# Side-chain swaps in an antibody Fv against a thioredoxin family protein

The target was a thioredoxin family protein from Bacteroidota.

Target sequence: MTTEMLQLTLDATASSKAILVYFFSDHCAPCQSLRPKVDALLKEEFPQMKLMLIDSEKHPEVTAHFQVFANPTLLVYFEGHEHYRLSKYVSIPQLETAVERPYSLLFDN

Starting Fv, with heavy (HC) and light (LC) chains each numbered sequentially: VH: QVQLQQSGGGLVQPGGSMKIFCAASGFTNFPHRMDWVRQSPEKGLEWVAEIRKNYDNIETYYAESVKGRFTITRDDSKSRMSLQMNSLRAEDTGIYYCSGKQGRQIYWGQGTTVTVSS VL: DIQLTQTPLSLPVSLGDQASISCRSSQSVVSSYSSNSLHWYLQKPGQSPKLLIYKASNRASGVPDRFSGSGSGTDFTLKISSVEAEDLGVYFCSQRLSGLTFGGGTKLEIK

The two are predicted to dock like this:
Amino acid sequence: MTTEMLQLTLDATASSKAILVYFFSDHCAPCQSLRPKVDALLKEEFPQMKLMLIDSEKHPEVTAHFQVFANPTLLVYFEGHEHYRLSKYVSIPQLETAVERPYSLLFDN
Amino acid sequence: QVQLQQSGGGLVQPGGSMKIFCAASGFTNFPHRMDWVRQSPEKGLEWVAEIRKNYDNIETYYAESVKGRFTITRDDSKSRMSLQMNSLRAEDTGIYYCSGKQGRQIYWGQGTTVTVSS
Amino acid sequence: DIQLTQTPLSLPVSLGDQASISCRSSQSVVSSYSSNSLHWYLQKPGQSPKLLIYKASNRASGVPDRFSGSGSGTDFTLKISSVEAEDLGVYFCSQRLSGLTFGGGTKLEIK
């Protein structure tokens, strides 16, 4: 079954040069703590990378489609392909390292 | 070679207006974050304005001393940034540098002198 | 606004000396994602500033190993292990956590 949110997410990942899909829930305290850090990191270091937020509890069809089994989960997409994913124990330095090289090739070269 | 080339500047009377420009060459893409920084003997290096392009969004920020008088704009298709300066004062006198962030590098233009004097 | 205070204002050296320059901020310059938003520049006479150190301790491309940065939060240090003639000029720290501000500069000059 394709919902409006699933279709929007599929369209965004397929059409964006760089997009981070952030899966969260209101019951996930680590998600709430991590989210402003991710937002600040992208705005300062990766400004052309889009951030898309998915509430896992409101959109279980999206989590099922992307095989997301934990919150937080961050999917790193470049040019329509999942390049990397981080779940549960998300580290800002690890995310930065994963994004930096492909992002630079697309936007800073 | 990658460089920021500035143009404009010169002498202007108090209360006058002037526009200065910063053009990028050798970059694949115009830097997403661009700044104007001015330098004077009295104040040293003083940030003036910032313009950045996020995904689908352009944000501008101004030093309190220039808010309402200066306007920073960018035209990415021409790889150019400009600073419109209105209601100029003697204290705006200085060397104006543009600066751009590309990855972990920060590039500076050569500077252009703006002199506000009667 | 975050003030940056550099010491010393002038640092006379002999070539080959070690040099140490301090930058202190009025507030923490640690970003919400735990990065120090503190950078070091060198401005040689008649030139624009050039980036030496970004995020407190990372050398910019092409910067020699004799330059190192350290510190966190509010207290930062730039060290030059063995001063060469090309290192002379004015050193500035800057922060970009809240706006962009610069220290007053430290002039590195020959005794």

All structures and binding outcomes here are predictions, with no affinity measurements behind them.

## Trial 1: HC Q102K/LC S32D

HC Q102 rested against target D108, and LC S32 grazed target P36, K37 and A40. The predicted effect on binding was unfavorable. K102 formed no salt bridge with D108, and D32 remained peripheral. HC E59 gained a salt bridge to target K43, but HC G103 lost its backbone hydrogen bond to D108, which may have contributed.

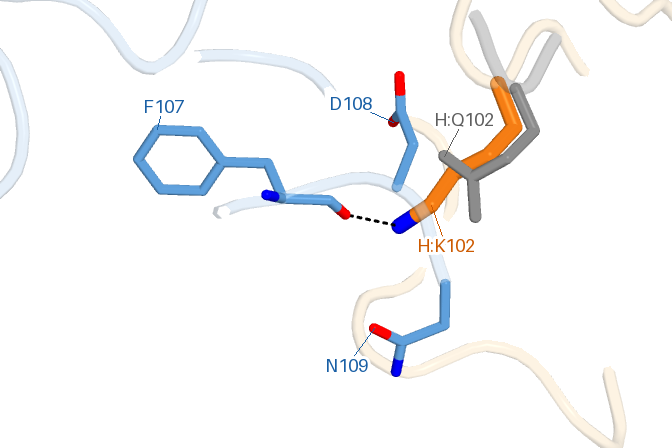
HC Q102K near target F107, D108 and N109, with the old side chain gray, the new one orange and target residues blue. These views use one predicted model apiece and draw its polar contacts as dashes; the discussion ignores those that don't recur across predictions.

## Trial 2: HC Y55K/R104Y

HC Y55 lay against target K50 and shared a backbone hydrogen bond with target P47; HC R104 paired with target E100. Modelled binding dropped. Y104 reached target E45, E96 and E100, but K55 held no stable contact, perhaps repelled by K50.

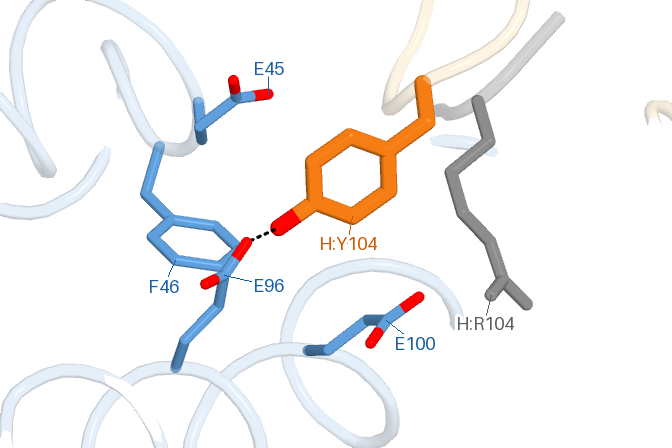
HC R104Y with target E45, F46, E96 and E100.

## Trial 3: HC N54Y/LC S32D/LC Y33S

HC N54 and LC S32 made only glancing contacts, whereas LC Y33 nestled among target K37, A40, L41, E44, E45 and I92 and hydrogen-bonded to E45. Predicted affinity was severely compromised, and no reliable binding mode emerged. Removing the tyrosine ring was the likeliest cause, though it was not tested alone.

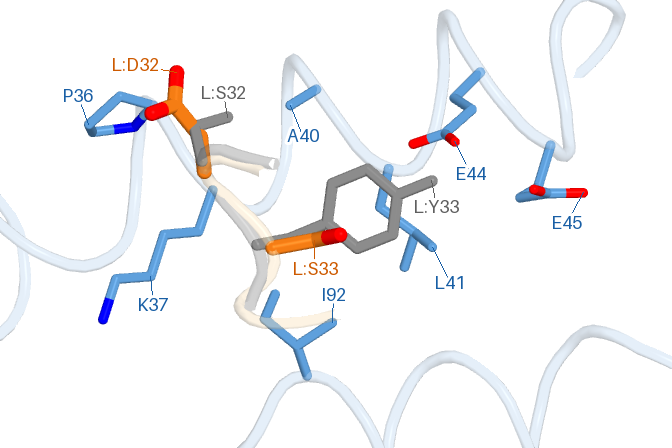
LC Y33S/S32D with target P36, K37, A40, L41, E44, E45 and I92.

## Trial 4: HC H32P/Q102Y

HC H32 touched target P47, and HC Q102 touched target D108. The variant likely tied with the baseline on binding and was not kept. P32 met target P47 and Q48, while Y102 added a hydrogen bond to the D108 backbone. These extra contacts brought no evident net benefit.

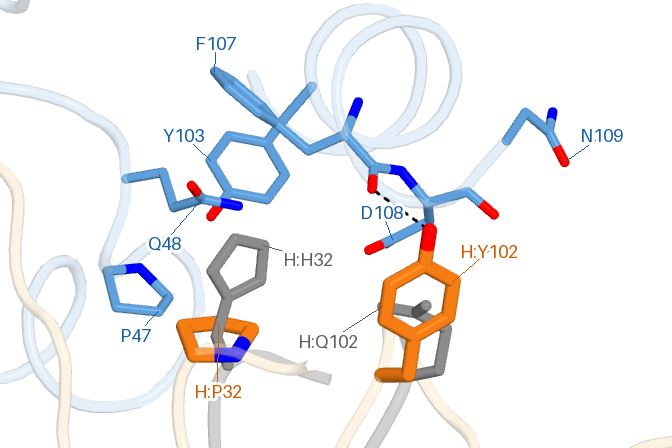
HC Q102Y/H32P with target P47, Q48, F107 and D108.

## Trial 5: HC T28S/LC Y33V

HC T28 leaned on target N109, and LC Y33 lay across the target helix bearing A40 and E45. The computed effect on binding was strongly unfavorable. The complex could not be placed with confidence. Valine is hydrophobic, but probably lacked tyrosine's reach and hydrogen-bonding hydroxyl.

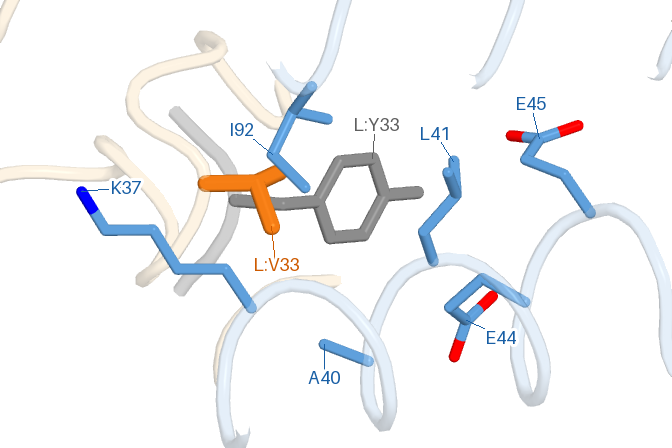
LC Y33V with target K37, A40, L41, E44, E45 and I92.

## Trial 6: HC H32P/Q102R

HC H32 and Q102 still contacted target P47 and D108, respectively. Binding held about steady in the model, and the baseline stayed. P32 preserved the P47 contact, and R102 formed both a salt bridge and a hydrogen bond to the backbone of D108. A charge pair near the target's terminus may be too exposed to add much.

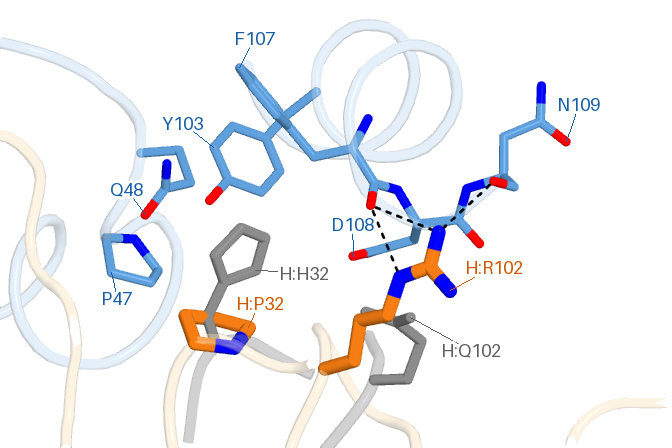
HC Q102R/H32P with target P47, Q48, F107 and D108.

## Trial 7: HC R52G/N54S

HC R52 formed a salt bridge with target E44, while HC N54 brushed target P47 and Q48. Predicted affinity was compromised. G52 had no lasting contact and S54 only skimmed P47, making the lost charge pair the more plausible cause.

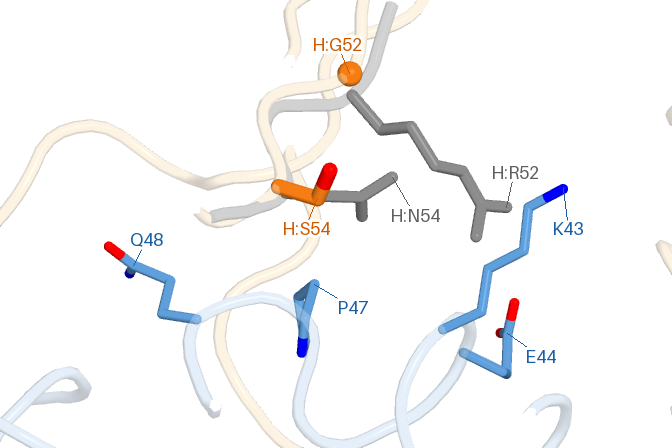
HC N54S/R52G with target K43, E44, P47 and Q48.

## Trial 8: HC R33V/R104P

HC R33 and R104 paired with target E44 and E100, respectively. This variant likely lost to the baseline on binding. V33 fell out of contact and P104 scarcely reached E100. A new hydrogen bond from HC Q102 to the target F107 backbone apparently could not replace the lost pairings.

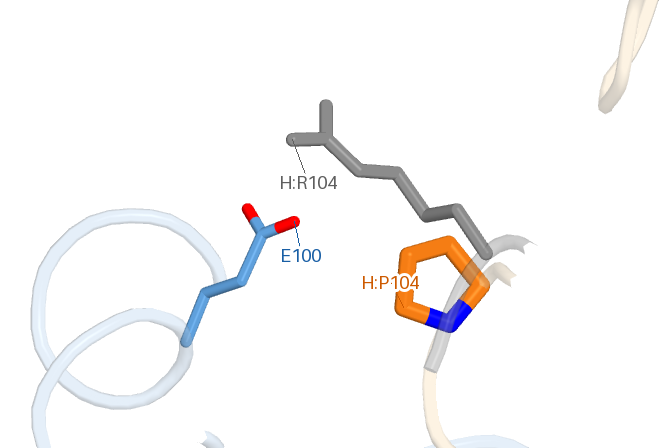
HC R104P with target E100.

## Trial 9: HC R104H/Y107W

HC R104 was salt-bridged to target E100; HC Y107 had no consistent target contact. The predicted effect on binding was favorable, and both swaps entered the baseline. H104 hydrogen-bonded to E100, suggesting that a neutral polar partner could suffice there. W107 made no stable contact and LC Y33 lost touch with target I92, so the contacts did not explain the gain.

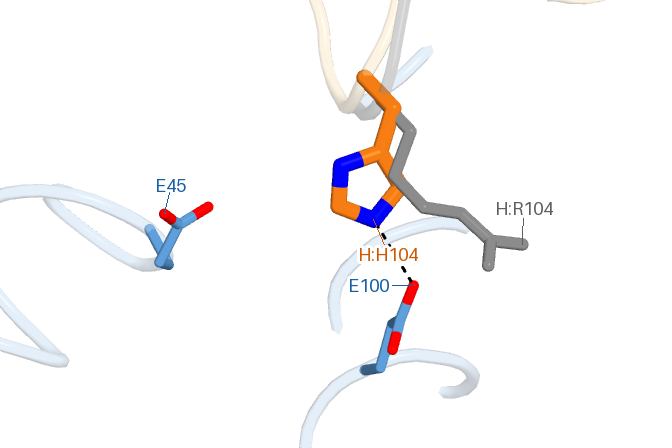
HC R104H with target E45 and E100.

## Trial 10: HC Y55F/E59H

In this baseline, HC Y55 bonded to the target P47 backbone and lay along target Q48 and K50, while HC E59 paired with target K43. Computed binding fell. F55 kept the packing but lost the backbone bond, and H59 disengaged. Either loss could have been responsible.

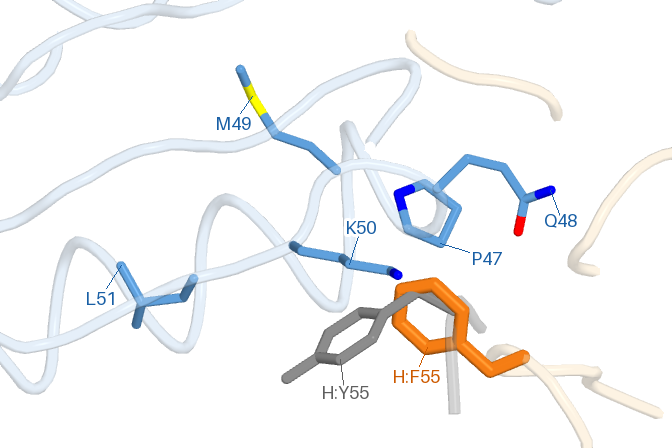
HC Y55F with target P47, Q48, M49 and K50.

## Trial 11: HC R33F/G103L

HC R33 paired with target E44, and the HC G103 backbone hydrogen-bonded to target D108. Predicted affinity improved, and both swaps were carried forward. F33 lay against target E44 and P47, L103 settled on target Y103 and S104, and HC residues 27–29 gained contacts with target N109. Added nonpolar packing seemed to outweigh the lost polar links, including the salt bridge from HC K101 to target E45.

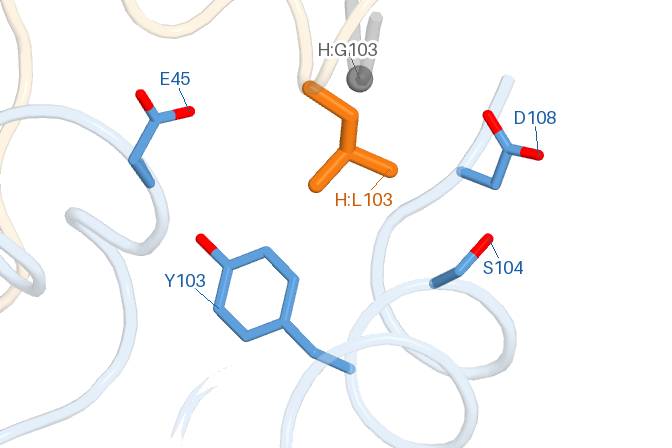
HC G103L with target E45, Y103, S104 and D108.

## Trial 12: HC F33Y/Y55W

HC F33 covered target E44 and P47, and HC Y55 engaged target P47, Q48 and K50. Against the baseline, the variant likely lost on binding. W55 reproduced the tyrosine's contacts, but Y33 only grazed target K43 and E44. HC N54 lost a backbone bond to target Q48, and HC L103 left target Y103. The added hydroxyl at HC 33 may have fitted poorly.

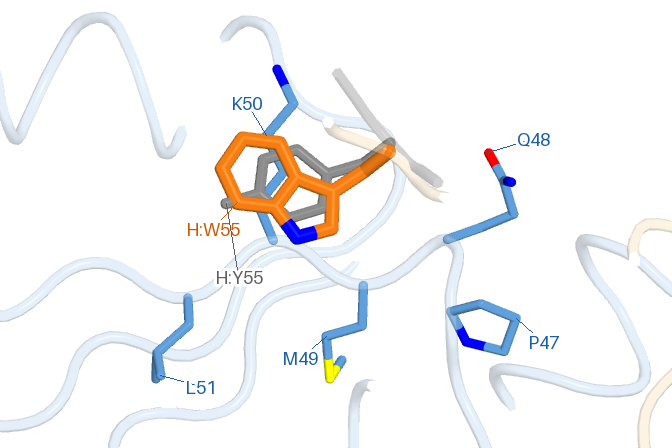
HC Y55W with target P47, Q48, M49 and K50.

## Trial 13: HC F27G/R52E

HC F27 touched target N109, and HC R52 paired with target E44. The modelled effect on binding was very unfavorable, leaving no dependable arrangement of the complex. E52 would be expected to repel E44, and glycine may also have loosened CDR-H1.

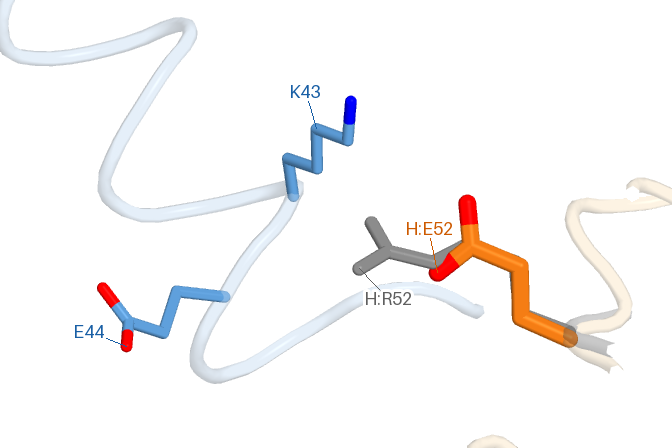
HC R52E with target K43 and E44.

## Trial 14: HC T28K/H32D

The HC T28 backbone bonded to target N109, and HC H32 contacted target P47, Q48 and F107. Binding rose in the model, making this the new baseline. K28 touched N109 and hydrogen-bonded to the target L105 backbone, D32 added a hydrogen bond to Q48, and HC N54 closed against P47. Either new bond could have helped.

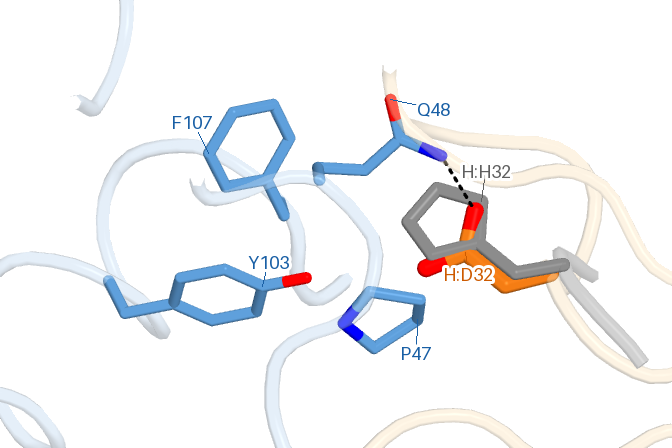
HC H32D with target P47, Q48, Y103 and F107.

## Trial 15: HC L103S/LC Y33G

HC L103 sat among target F46, Y103, S104 and D108, while LC Y33 still covered the helix around target L41. Predicted affinity was badly compromised. The Fv adopted a different position, with S103 skimming target P47, Q48 and D108 and G33 skimming target E96. The two large side chains had probably helped fix its orientation.

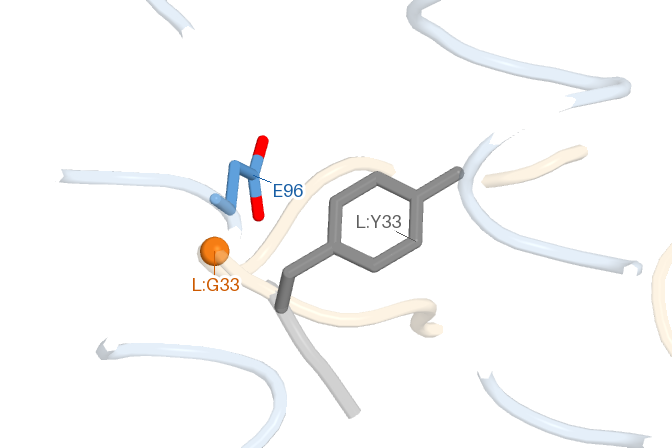
LC Y33G with target E96, the old binder overlaid on the new pose.

## Trial 16: HC F30L/HC I58T/LC S32L

HC F30 and I58 had no persistent target contacts, and LC S32 only brushed target P36, K37 and A40. The variant likely beat the baseline on binding, and all three swaps were kept. LC L32 fitted against P36 and A40, a plausible hydrophobic gain, while HC L30 grazed target N109 and T58 stayed clear. HC D32 gained a hydrogen bond to target Y103 and HC R52 one to the target K43 backbone, although HC N29 left target F107. No single swap could be credited.

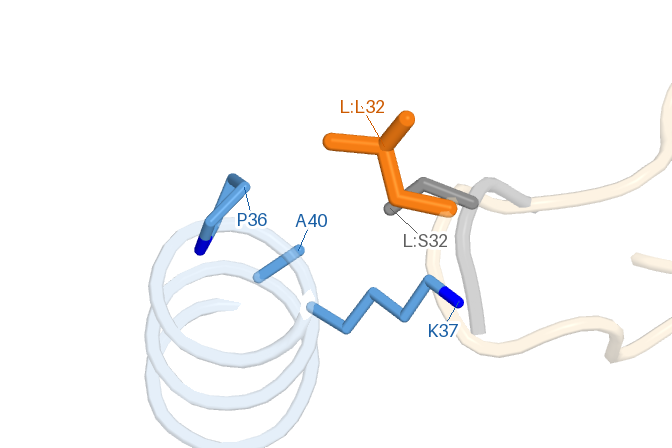
LC S32L with target P36, K37 and A40.

## Trial 17: HC D32Y/L103I

HC D32 touched target P47 and hydrogen-bonded to target Q48 and Y103; HC L103 contacted target F46, Y103 and S104. The predicted effect on binding was sharply unfavorable. Y32 lay against target Q48 and F107 without aspartate's bonds, I103 missed F46, and neighboring hydrogen bonds were rearranged. Tyrosine's bulk or isoleucine's β-branching may have disturbed a close fit.

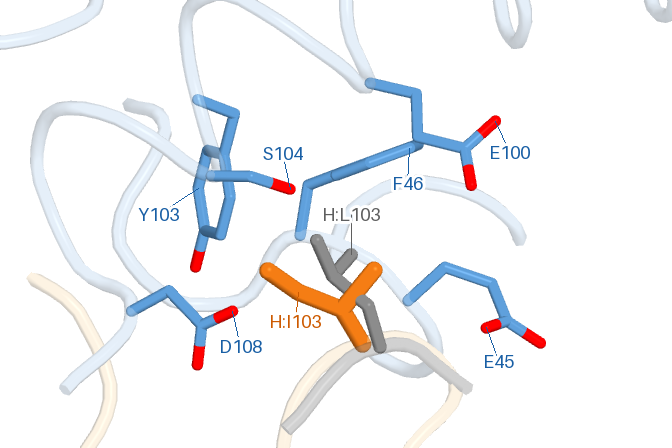
HC L103I with target F46, Y103, S104 and D108.

## Trial 18: HC R52S/Y55F

HC R52 held target E44 and the K43 backbone, while HC Y55 ran along target P47 to K50. Modelled binding dropped steeply, and no trustworthy complex was obtained. Serine could not plausibly replace arginine's reach and charge, though Y55F had also appeared in an earlier losing variant.

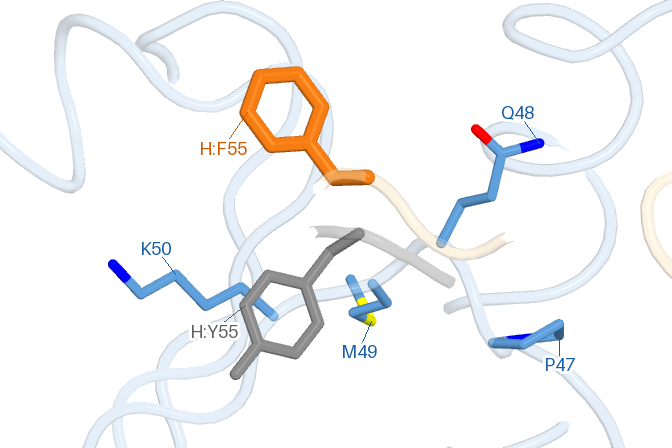
HC Y55F with target P47, Q48, M49 and K50, the variant overlaid on the earlier design's pose.

## What the target wants from a binder

The best design came from trial 16 and combined HC T28K/F30L/H32D/R33F/I58T/G103L/R104H/Y107W with LC S32L. It was predicted to bind far better than the starting Fv, through a confidently modelled interface.

Final sequence: VH: QVQLQQSGGGLVQPGGSMKIFCAASGFKNLPDFMDWVRQSPEKGLEWVAEIRKNYDNTETYYAESVKGRFTITRDDSKSRMSLQMNSLRAEDTGIYYCSGKQLHQIWWGQGTTVTVSS VL: DIQLTQTPLSLPVSLGDQASISCRSSQSVVSLYSSNSLHWYLQKPGQSPKLLIYKASNRASGVPDRFSGSGSGTDFTLKISSVEAEDLGVYFCSQRLSGLTFGGGTKLEIK

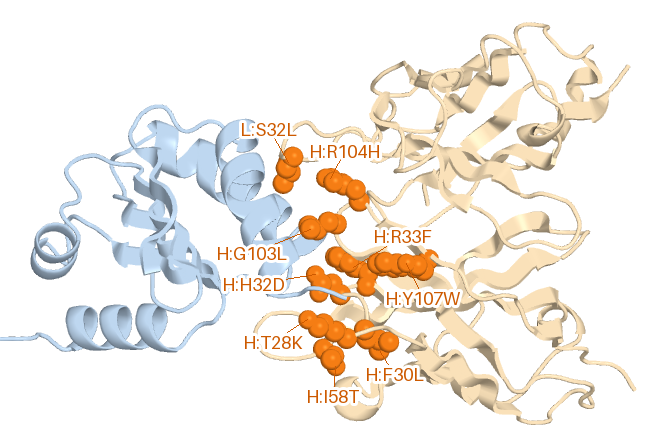
The final complex, with the target pale blue, the binder pale orange and side chains that differ from the start as orange spheres.

Because swaps came in groups, the preference at each position is an inference. On the target's P36–E45 helix, the predictions favored tyrosine at LC 33 for broad packing and a hydrogen bond to E45, with leucine beside it at LC 32. They also favored arginine at HC 52 opposite target E44, and LC K55 remained paired with target E45 and E96.

Around target P47–K50, the preferred HC residues were phenylalanine at 33, tyrosine at 55 and a small hydrogen-bond acceptor, aspartate, at 32. Toward the target's C-terminus, the models favored leucine at HC 103 against F46, Y103 and S104, and histidine at HC 104 against E100, while HC residues 27–29 and W107 gathered around N109.

The predictions argued most consistently against shrinking LC Y33 or removing the positive charge of HC R52. Replacements of HC Y55 or L103, and tyrosine at HC 32 or 33, also appeared only in losing variants, and extra polar contacts from HC 102 to target D108 brought no predicted gain.